# Mutating an antibody Fv against arsenate reductase

Target, arsenate reductase from Rhodobacterales (possibly one domain of it): MAVNALTLWHNPRCSKSREMLALLEAEGHAPKLRLYLKEPPERAELSDLIALLGLTPRSFIRKSDPAFKAAGLAPDLTDEAALDAMLAEPRLIQRPVVVWNNTARIGRPPAPLAELFD

Starting Fv: VH: EVQLQQSGAEVVRSGASVKLSCTASGFTLNRLLVHWVKQRPEKGLEWIGWILMSGVGRYVPKFQGKATMTADTSSNTAYLQLSSLTSEDTAVYYCNAYRYRKKRAIDYWGQGTLVTVSA VL: DIVMTQSQKFMSTSVGDRVSITCKASQNVKSFVAWYQQKPGQSPKLMIYSASRRYTGVPDRFTGSGSGTDFTLTISNMQSEDLADYFCQQMESDYSTFGAGTKLELK

A model of the two together, with the target as the first chain:
Amino acid sequence: MAVNALTLWHNPRCSKSREMLALLEAEGHAPKLRLYLKEPPERAELSDLIALLGLTPRSFIRKSDPAFKAAGLAPDLTDEAALDAMLAEPRLIQRPVVVWNNTARIGRPPAPLAELFD
Amino acid sequence: EVQLQQSGAEVVRSGASVKLSCTASGFTLNRLLVHWVKQRPEKGLEWIGWILMSGVGRYVPKFQGKATMTADTSSNTAYLQLSSLTSEDTAVYYCNAYRYRKKRAIDYWGQGTLVTVSA
Amino acid sequence: DIVMTQSQKFMSTSVGDRVSITCKASQNVKSFVAWYQQKPGQSPKLMIYSASRRYTGVPDRFTGSGSGTDFTLTISNMQSEDLADYFCQQMESDYSTFGAGTKLELK
Repeated sequence: MAVNALTLWHNPRCSKSREMLALLEAEGHAPKLRLYLKEPPERAELSDLIALLGLTPRSFIRKSDPAFKAAGLAPDLTDEAALDAMLAEPRLIQRPVVVWNNTARIGRPPAPLAELFD
Repeated sequence: EVQLQQSGAEVVRSGASVKLSCTASGFTLNRLLVHWVKQRPEKGLEWIGWILMSGVGRYVPKFQGKATMTADTSSNTAYLQLSSLTSEDTAVYYCNAYRYRKKRAIDYWGQGTLVTVSA
Repeated sequence: DIVMTQSQKFMSTSVGDRVSITCKASQNVKSFVAWYQQKPGQSPKLMIYSASRRYTGVPDRFTGSGSGTDFTLTISNMQSEDLADYFCQQMESDYSTFGAGTKLELK
């Protein structure tokens, strides 16, 4: 079932996340904000997001964040380990992620929107 | 006709500041990123950053403190202020407003403003 | 910073030639590459965006290709008005960067 909804997986303290929100609002959108740090996702929700992006958990997880090293994770971790790590520490979830109907893109503005919208 | 019109050439003294303008006609900047680009003949093109008309923007770190971008929605104008000018700031400065999508793109350039910094 | 390398600074060509200008990114930039044409005393003009999409009004003899790290701008049946500097730009990273340019010259 198609859903005409725009969702932004958002961290208000992240400059790139705020830039994406500002760009979406400037273009006349009012995205639903998924505040994943306040309300951590369950496994199914996170797995579904990553699948919608066409990625694997180990390619999605934020390896550059200090929390990655602090958790003792190695860059060659398994997909299961990456998913478990993000569920345990939501700061490791990549952002921003824009979800438009049944498609999604991650990245810094403006580039992802060139692939998402017509 | 659609146009980004930049302010005229500037000759300014070392240590001073200058404020450049970029005004859109035939379209509104409200839905576009405005980029600023520095060009020197031997150094090529350097991206300074972008700004939205809301004032949200991003700078290349080397230009933080040197460059200040602002915008005025009512006049459909973006501004670039350069401070503490040195000879390294002598260049042509372009504004560039764009939005890229799967089926269509908008990409407009101003004519450029030459800034010459004198001793 | 992602470095965009245009290995040839100059290319000698003739009207009617097929010319290929290359640009190599130091890191994966997906398809977020633009190509610009610049003539003396003029601002850059967008030719190709998103690696392969032709901008409005650009002749179909201009073709962009590539993804990831290797990108090519091809001009088939080169015309005298195509003599210019050509720059690539990546827009994937936090700080966009340009190639140093390739200047097309007549033989």

The site spanned a helical face from K16 to E27 and a C-terminal loop region. It combined nonpolar side chains (A22, L23, A26, P109, P110, P112, F117) with acidic (E19, E27, E115, D118) and basic ones (K16, R108). Binder residues carry the prefix H: for the heavy chain or L: for the light chain, and target residues carry none. Numbering is sequential along each chain, not an antibody scheme. All structures and effects on binding came from a prediction model, and none was measured at the bench.

Round 1. H:L33P with H:R58S was predicted to strengthen binding. In CDR-H1, leucine had touched L23 and P110, and proline kept only L23. In CDR-H2, H:R58 had formed a salt bridge with E19 and a hydrogen bond to the P109 backbone, but sat near the like-charged K16. Serine merely grazed K16 and E19, perhaps relieving repulsion. Elsewhere, H:W50 reached L23 and H:R99 paired with E27, while L:D94 lost its salt bridge to R108. Both mutations were carried forward.

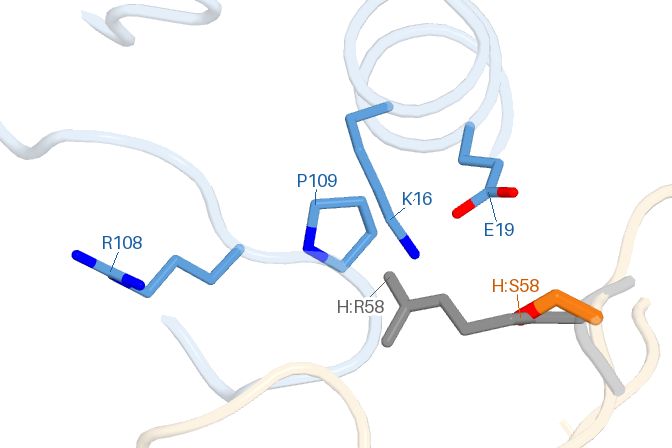
H:R58S near K16, E19, R108 and P109, with the old side chain gray, the new one orange and target residues blue. These views use one predicted model apiece and draw its polar contacts as dashes; the text follows the consensus of the predictions, so the two can differ.

Round 2. The reversion H:P33L was expected to reduce affinity. Leucine regained P110 and other contacts appeared, but H:W50 left L23 and a salt bridge between L:E92 and R108 broke. Tested alone, proline was thus preferred, possibly for how it positioned its neighbors, and it stayed.

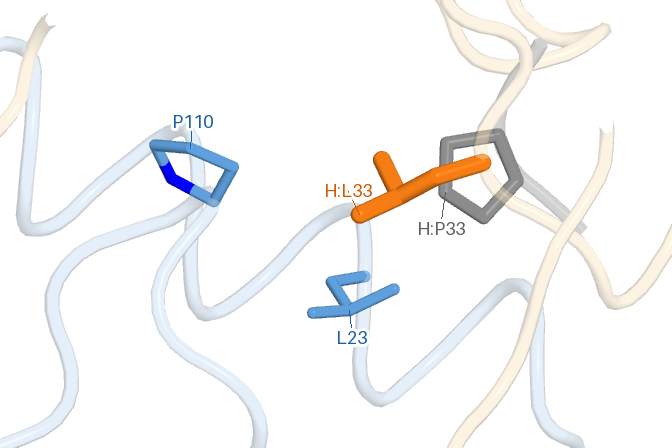
H:P33L beside target residues L23 and P110.

Round 3. H:R31Q with H:S58Y was far inferior by the score to the best design so far. H:R31 in CDR-H1 had hydrogen-bonded to the E27 backbone, and H:S58 had lain at the edge of the interface. The model could not place the variant reliably, so neither the shorter glutamine nor the bulky tyrosine could be singled out.

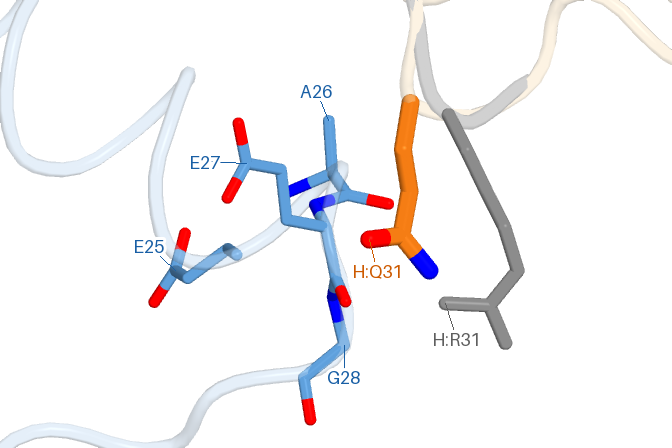
H:R31Q laid onto the earlier design's pose, with E25, A26, E27 and G28.

Round 4. H:S58R with L:S31F gave a large predicted loss. The first returned a positive charge to a position near K16, and the second put an aromatic ring at a CDR-L1 position with no stable target contact. No dependable complex emerged, leaving repulsion from K16 plausible but unproven.

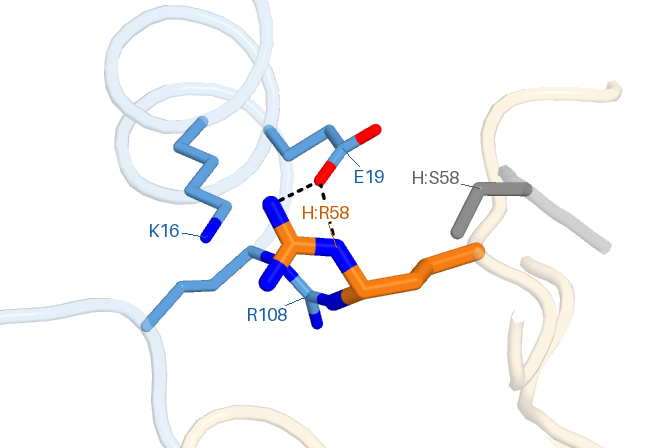
H:S58R with K16, E19 and R108.

Round 5. H:R101S left predicted binding about the same. This CDR-H3 arginine had paired with E27 and rested against F117 and D118, whereas serine touched A114. A new hydrogen bond from L:S50 to E115 and contact between H:R99 and A114 may have compensated, although L:D94 lost its salt bridge to K16. The arginine was retained.

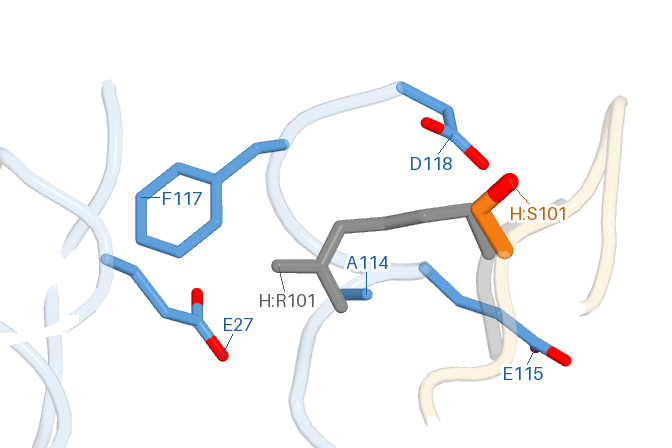
H:R101S among E27, A114, E115, F117 and D118.

Round 6. H:W50M with L:D94E made the Fv much less likely to bind, by the model. The CDR-H2 tryptophan had covered E19, L23 and P110, and the CDR-L3 aspartate had paired with K16. Methionine lacks the broad ring and glutamate holds its charge farther out, but the variant's placement was too uncertain to show which mattered.

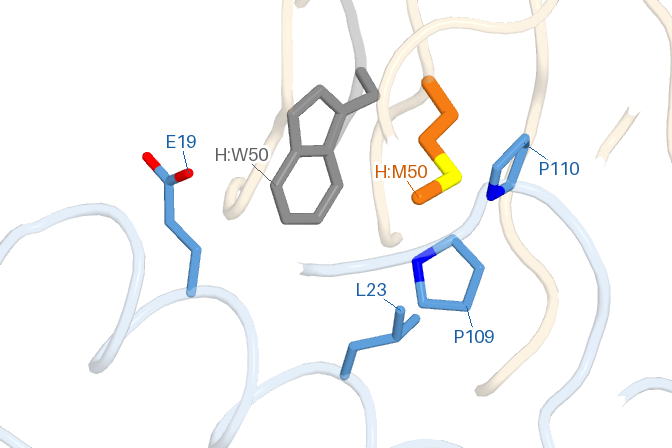
H:W50M with E19, L23, P109 and P110.

Round 7. H:L52I was predicted to weaken binding sharply. The CDR-H2 leucine had nestled against A22, L23 and A26 on the helix, and with isoleucine the model settled on no clear binding mode. Since the two are isomers, shape was the likely cause: a branch next to the backbone may fit this spot poorly.

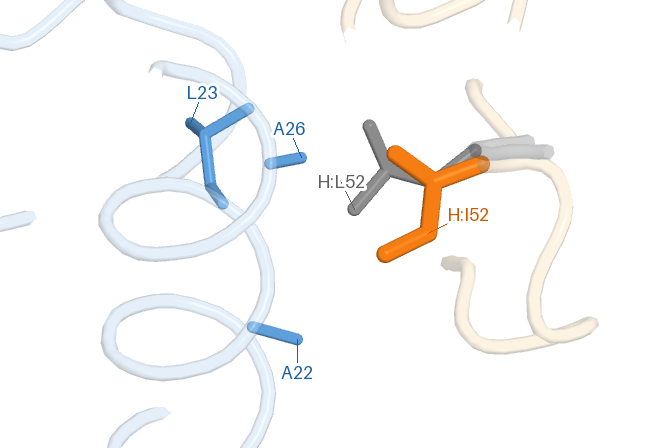
H:L52I facing A22, L23 and A26.

Round 8. H:W50I with H:R101T was expected to reduce affinity greatly, and yielded no trustworthy complex. Serine had been tolerated in place of H:R101, so suspicion fell more on removing the tryptophan ring from E19, L23 and P110, though that change was not tested alone.

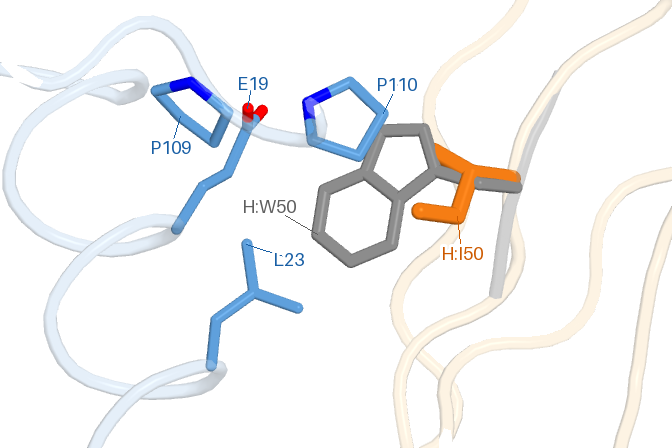
H:W50I superimposed on the earlier design's pose, with E19, L23, P109 and P110.

Round 9. H:R99S with L:D94G brought a large predicted loss. Serine in CDR-H3 gave up the salt bridge to E27, while glycine gave up the one to K16 and only brushed R108 and P110. The Fv shifted on the target, separating H:W50 from P110 and breaking the H:R101–E27 and L:E92–R108 pairs. Either original charge, or both, may have helped hold the orientation.

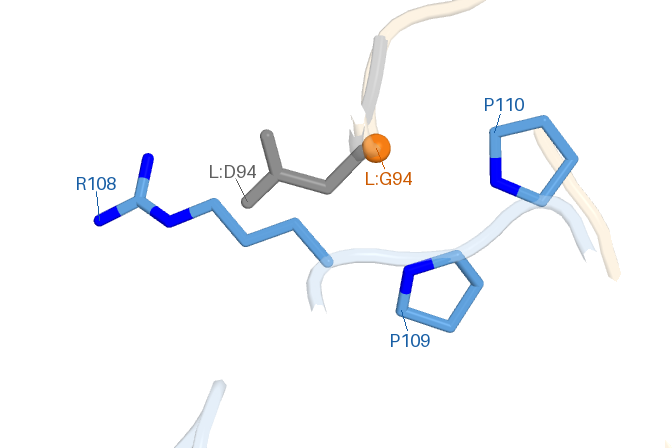
L:D94G, with the old binder laid onto the new pose, near R108, P109 and P110.

Round 10. L:F32Y was expected to enhance affinity. In CDR-L1, phenylalanine had simply leaned on E115, whereas tyrosine lay against both R105 and E115 and hydrogen-bonded to each. L:E92 also gained a salt bridge to R105, and H:Y100 met P112. The added hydroxyl apparently suited this charged patch while preserving the ring's packing. This became the best design so far.

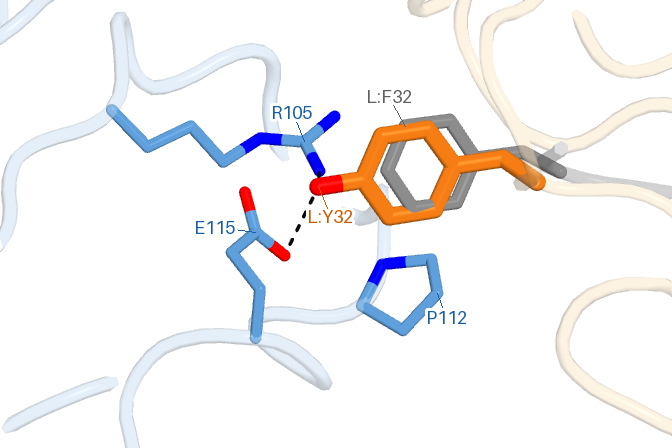
L:F32Y with R105, P112 and E115.

Round 11. H:P33D with H:R101K was far inferior by the score. Aspartate put a charge where proline had touched the nonpolar L23, which was probably costly. Lysine kept the positive charge that had faced E27, but with a different reach and shape. Without a credible predicted complex, the explanation remained tentative.

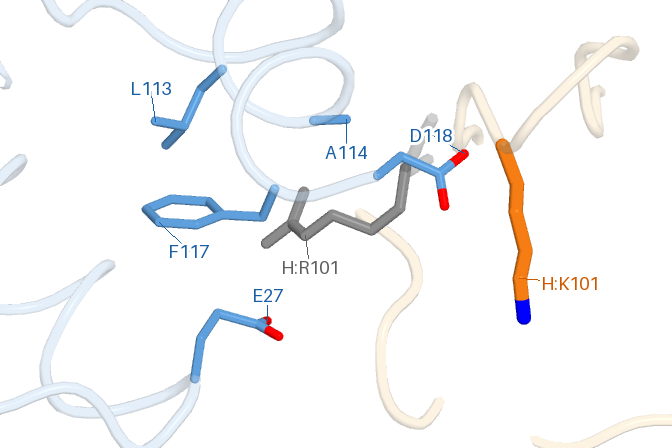
H:R101K among E27, L113, A114, F117 and D118.

Round 12. H:S58T with L:E92W was predicted to weaken binding severely. L:E92 in CDR-L3 had formed salt bridges with R105 and R108, which tryptophan cannot do. That seemed a bigger disruption than an extra methyl group near K16 and E19, but the mutations came together and the variant could not be positioned with confidence.

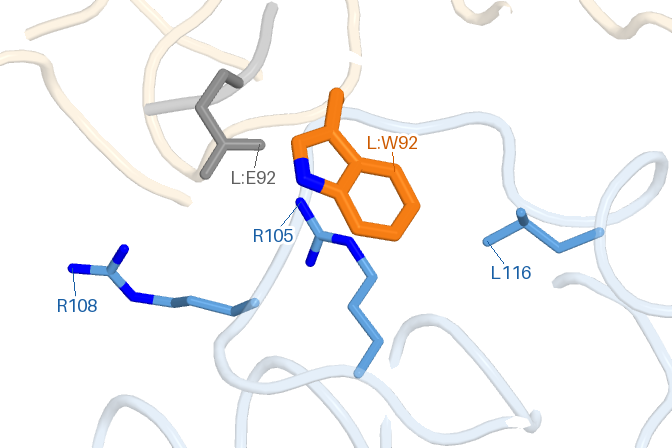
L:E92W beside R105, R108 and L116.

Round 13. H:R101Q with H:R104H left the Fv far less likely to bind, by the model. Glutamine traded E27, F117 and D118 for A114, and histidine lost the faint touch of H:R104 on D118. L:Y32 also let go of E115, and H:Y100 of P112. Serine had made the same trade without penalty, so the greater loss of positive charge from CDR-H3, or these knock-on changes, may have been responsible.

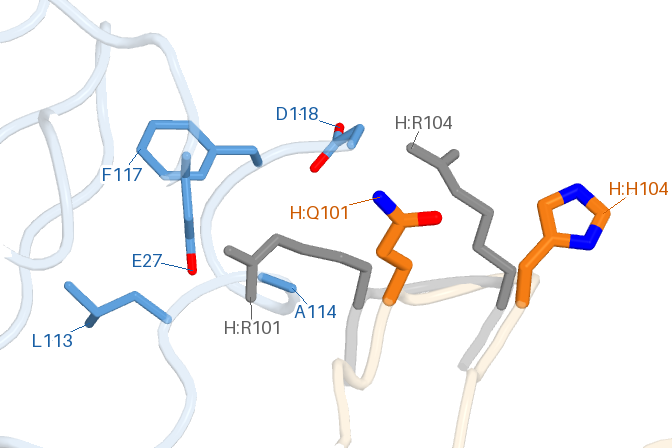
H:R101Q and H:R104H with E27, L113, A114, F117 and D118.

Round 14. H:V56R with L:Y32D produced a large predicted loss, with no well-defined complex. A long, charged arginine replaced the compact CDR-H2 valine that had sat against E19 and A22. Aspartate removed the ring and hydroxyl that had engaged R105 and E115, and might have repelled the latter. Either mutation could have accounted for the result.

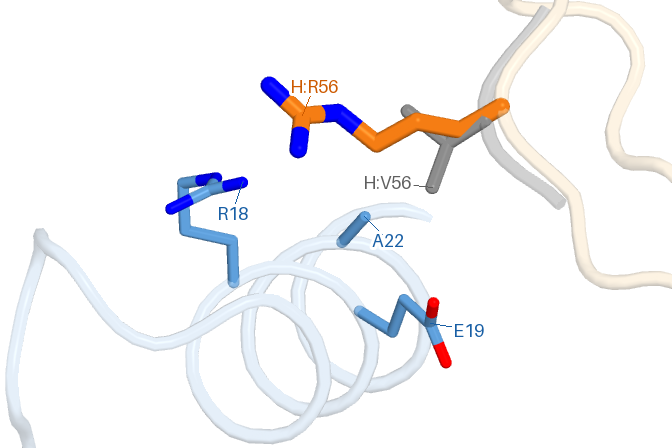
H:V56R laid onto the earlier design's pose, with R18, E19 and A22.

Round 15. H:R99G was expected to reduce affinity steeply. Arginine had lain against E27 in a salt bridge, and glycine made no lasting contact. H:R101 also lost its pairing with E27 and its contact with F117, and L:E92 parted from R105. This single mutation showed that H:R99 mattered in the model, perhaps through its charge or because glycine loosened the loop.

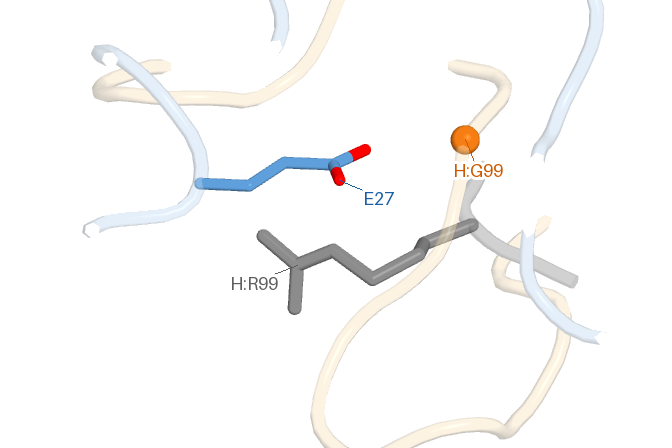
H:R99G opposite E27.

Round 16. H:R31I with H:L52V was much inferior by the score. Isoleucine has no polar side chain to offer the E27 backbone, and valine is shorter than the leucine that had spanned A22, L23 and A26. The model gave no reliable arrangement. The result fitted the dislike of early branching inferred in round 7, without isolating it.

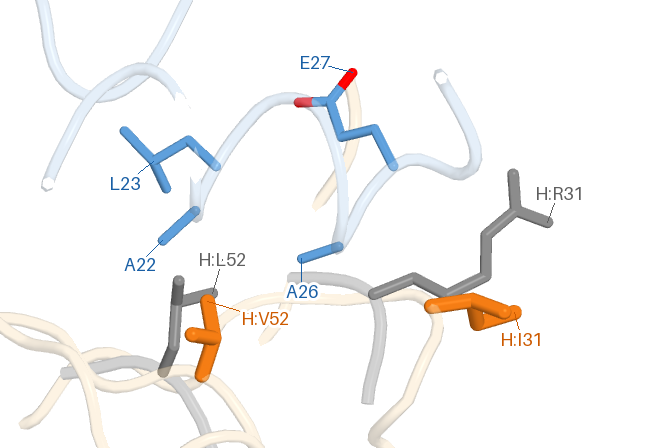
H:L52V and H:R31I with A22, L23, A26 and E27.

Round 17. H:R101E was predicted to weaken binding greatly. Like serine and glutamine, glutamate touched A114 in place of E27, F117 and D118. L:Y32 lost its hydrogen bonds to R105 and E115, and H:Y100 left P112, although H:K102 and L:S50 gained hydrogen bonds to D118 and E115, respectively. Because serine had been tolerated, albeit before L:F32Y, a negative charge amid acidic target residues was a likelier cause than the missing salt bridge alone.

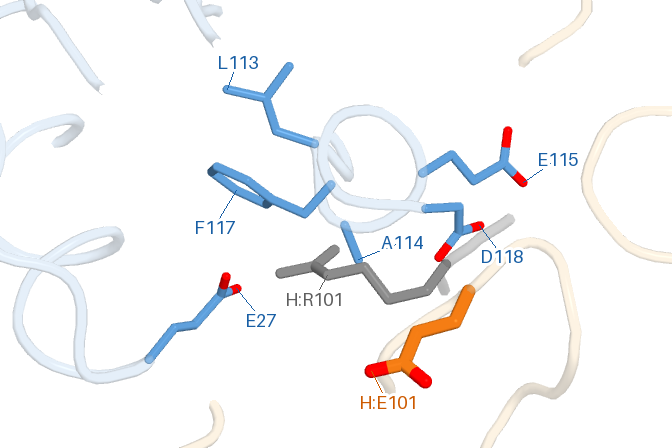
H:R101E among E27, L113, A114, E115, F117 and D118.

The best design overall came from round 10 and carried H:L33P, H:R58S and L:F32Y. It was far superior to the start by the score, and its interface was predicted with moderate confidence.

Final Fv: VH: EVQLQQSGAEVVRSGASVKLSCTASGFTLNRLPVHWVKQRPEKGLEWIGWILMSGVGSYVPKFQGKATMTADTSSNTAYLQLSSLTSEDTAVYYCNAYRYRKKRAIDYWGQGTLVTVSA VL: DIVMTQSQKFMSTSVGDRVSITCKASQNVKSYVAWYQQKPGQSPKLMIYSASRRYTGVPDRFTGSGSGTDFTLTISNMQSEDLADYFCQQMESDYSTFGAGTKLELK

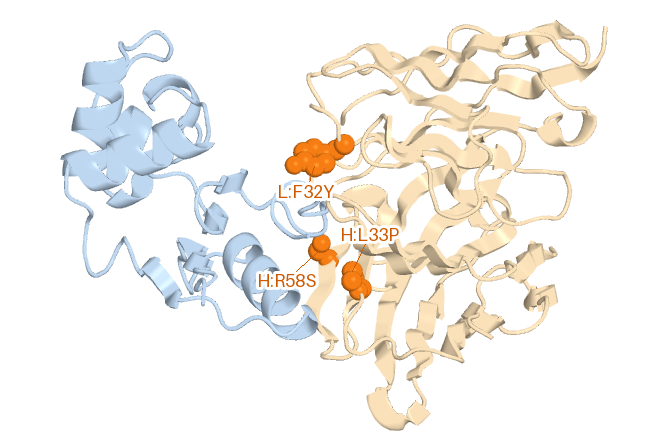
The whole final complex, with the target pale blue, the binder pale orange and side chains that differ from the start as orange spheres.

Against this target, the predictions favored a nonpolar center flanked by complementary charges. At the center, single mutations supported proline at H:33 against L23 and leucine at H:52 against A22, L23 and A26. Around it, they supported arginine at H:99 for E27 and tyrosine at L:32 for R105 and E115. Paired mutations gave weaker support for the broad ring of H:W50, a compact H:V56, a small neutral residue at H:58, H:R31 at the E27 backbone, and the acids L:E92 (facing R105 and R108) and L:D94 (facing K16). H:K102 held the backbone of A114 and F117 and paired with D118, but was never varied. The predictions argued against an acid at H:101, glycine at H:99 and even the seemingly mild isoleucine at H:52.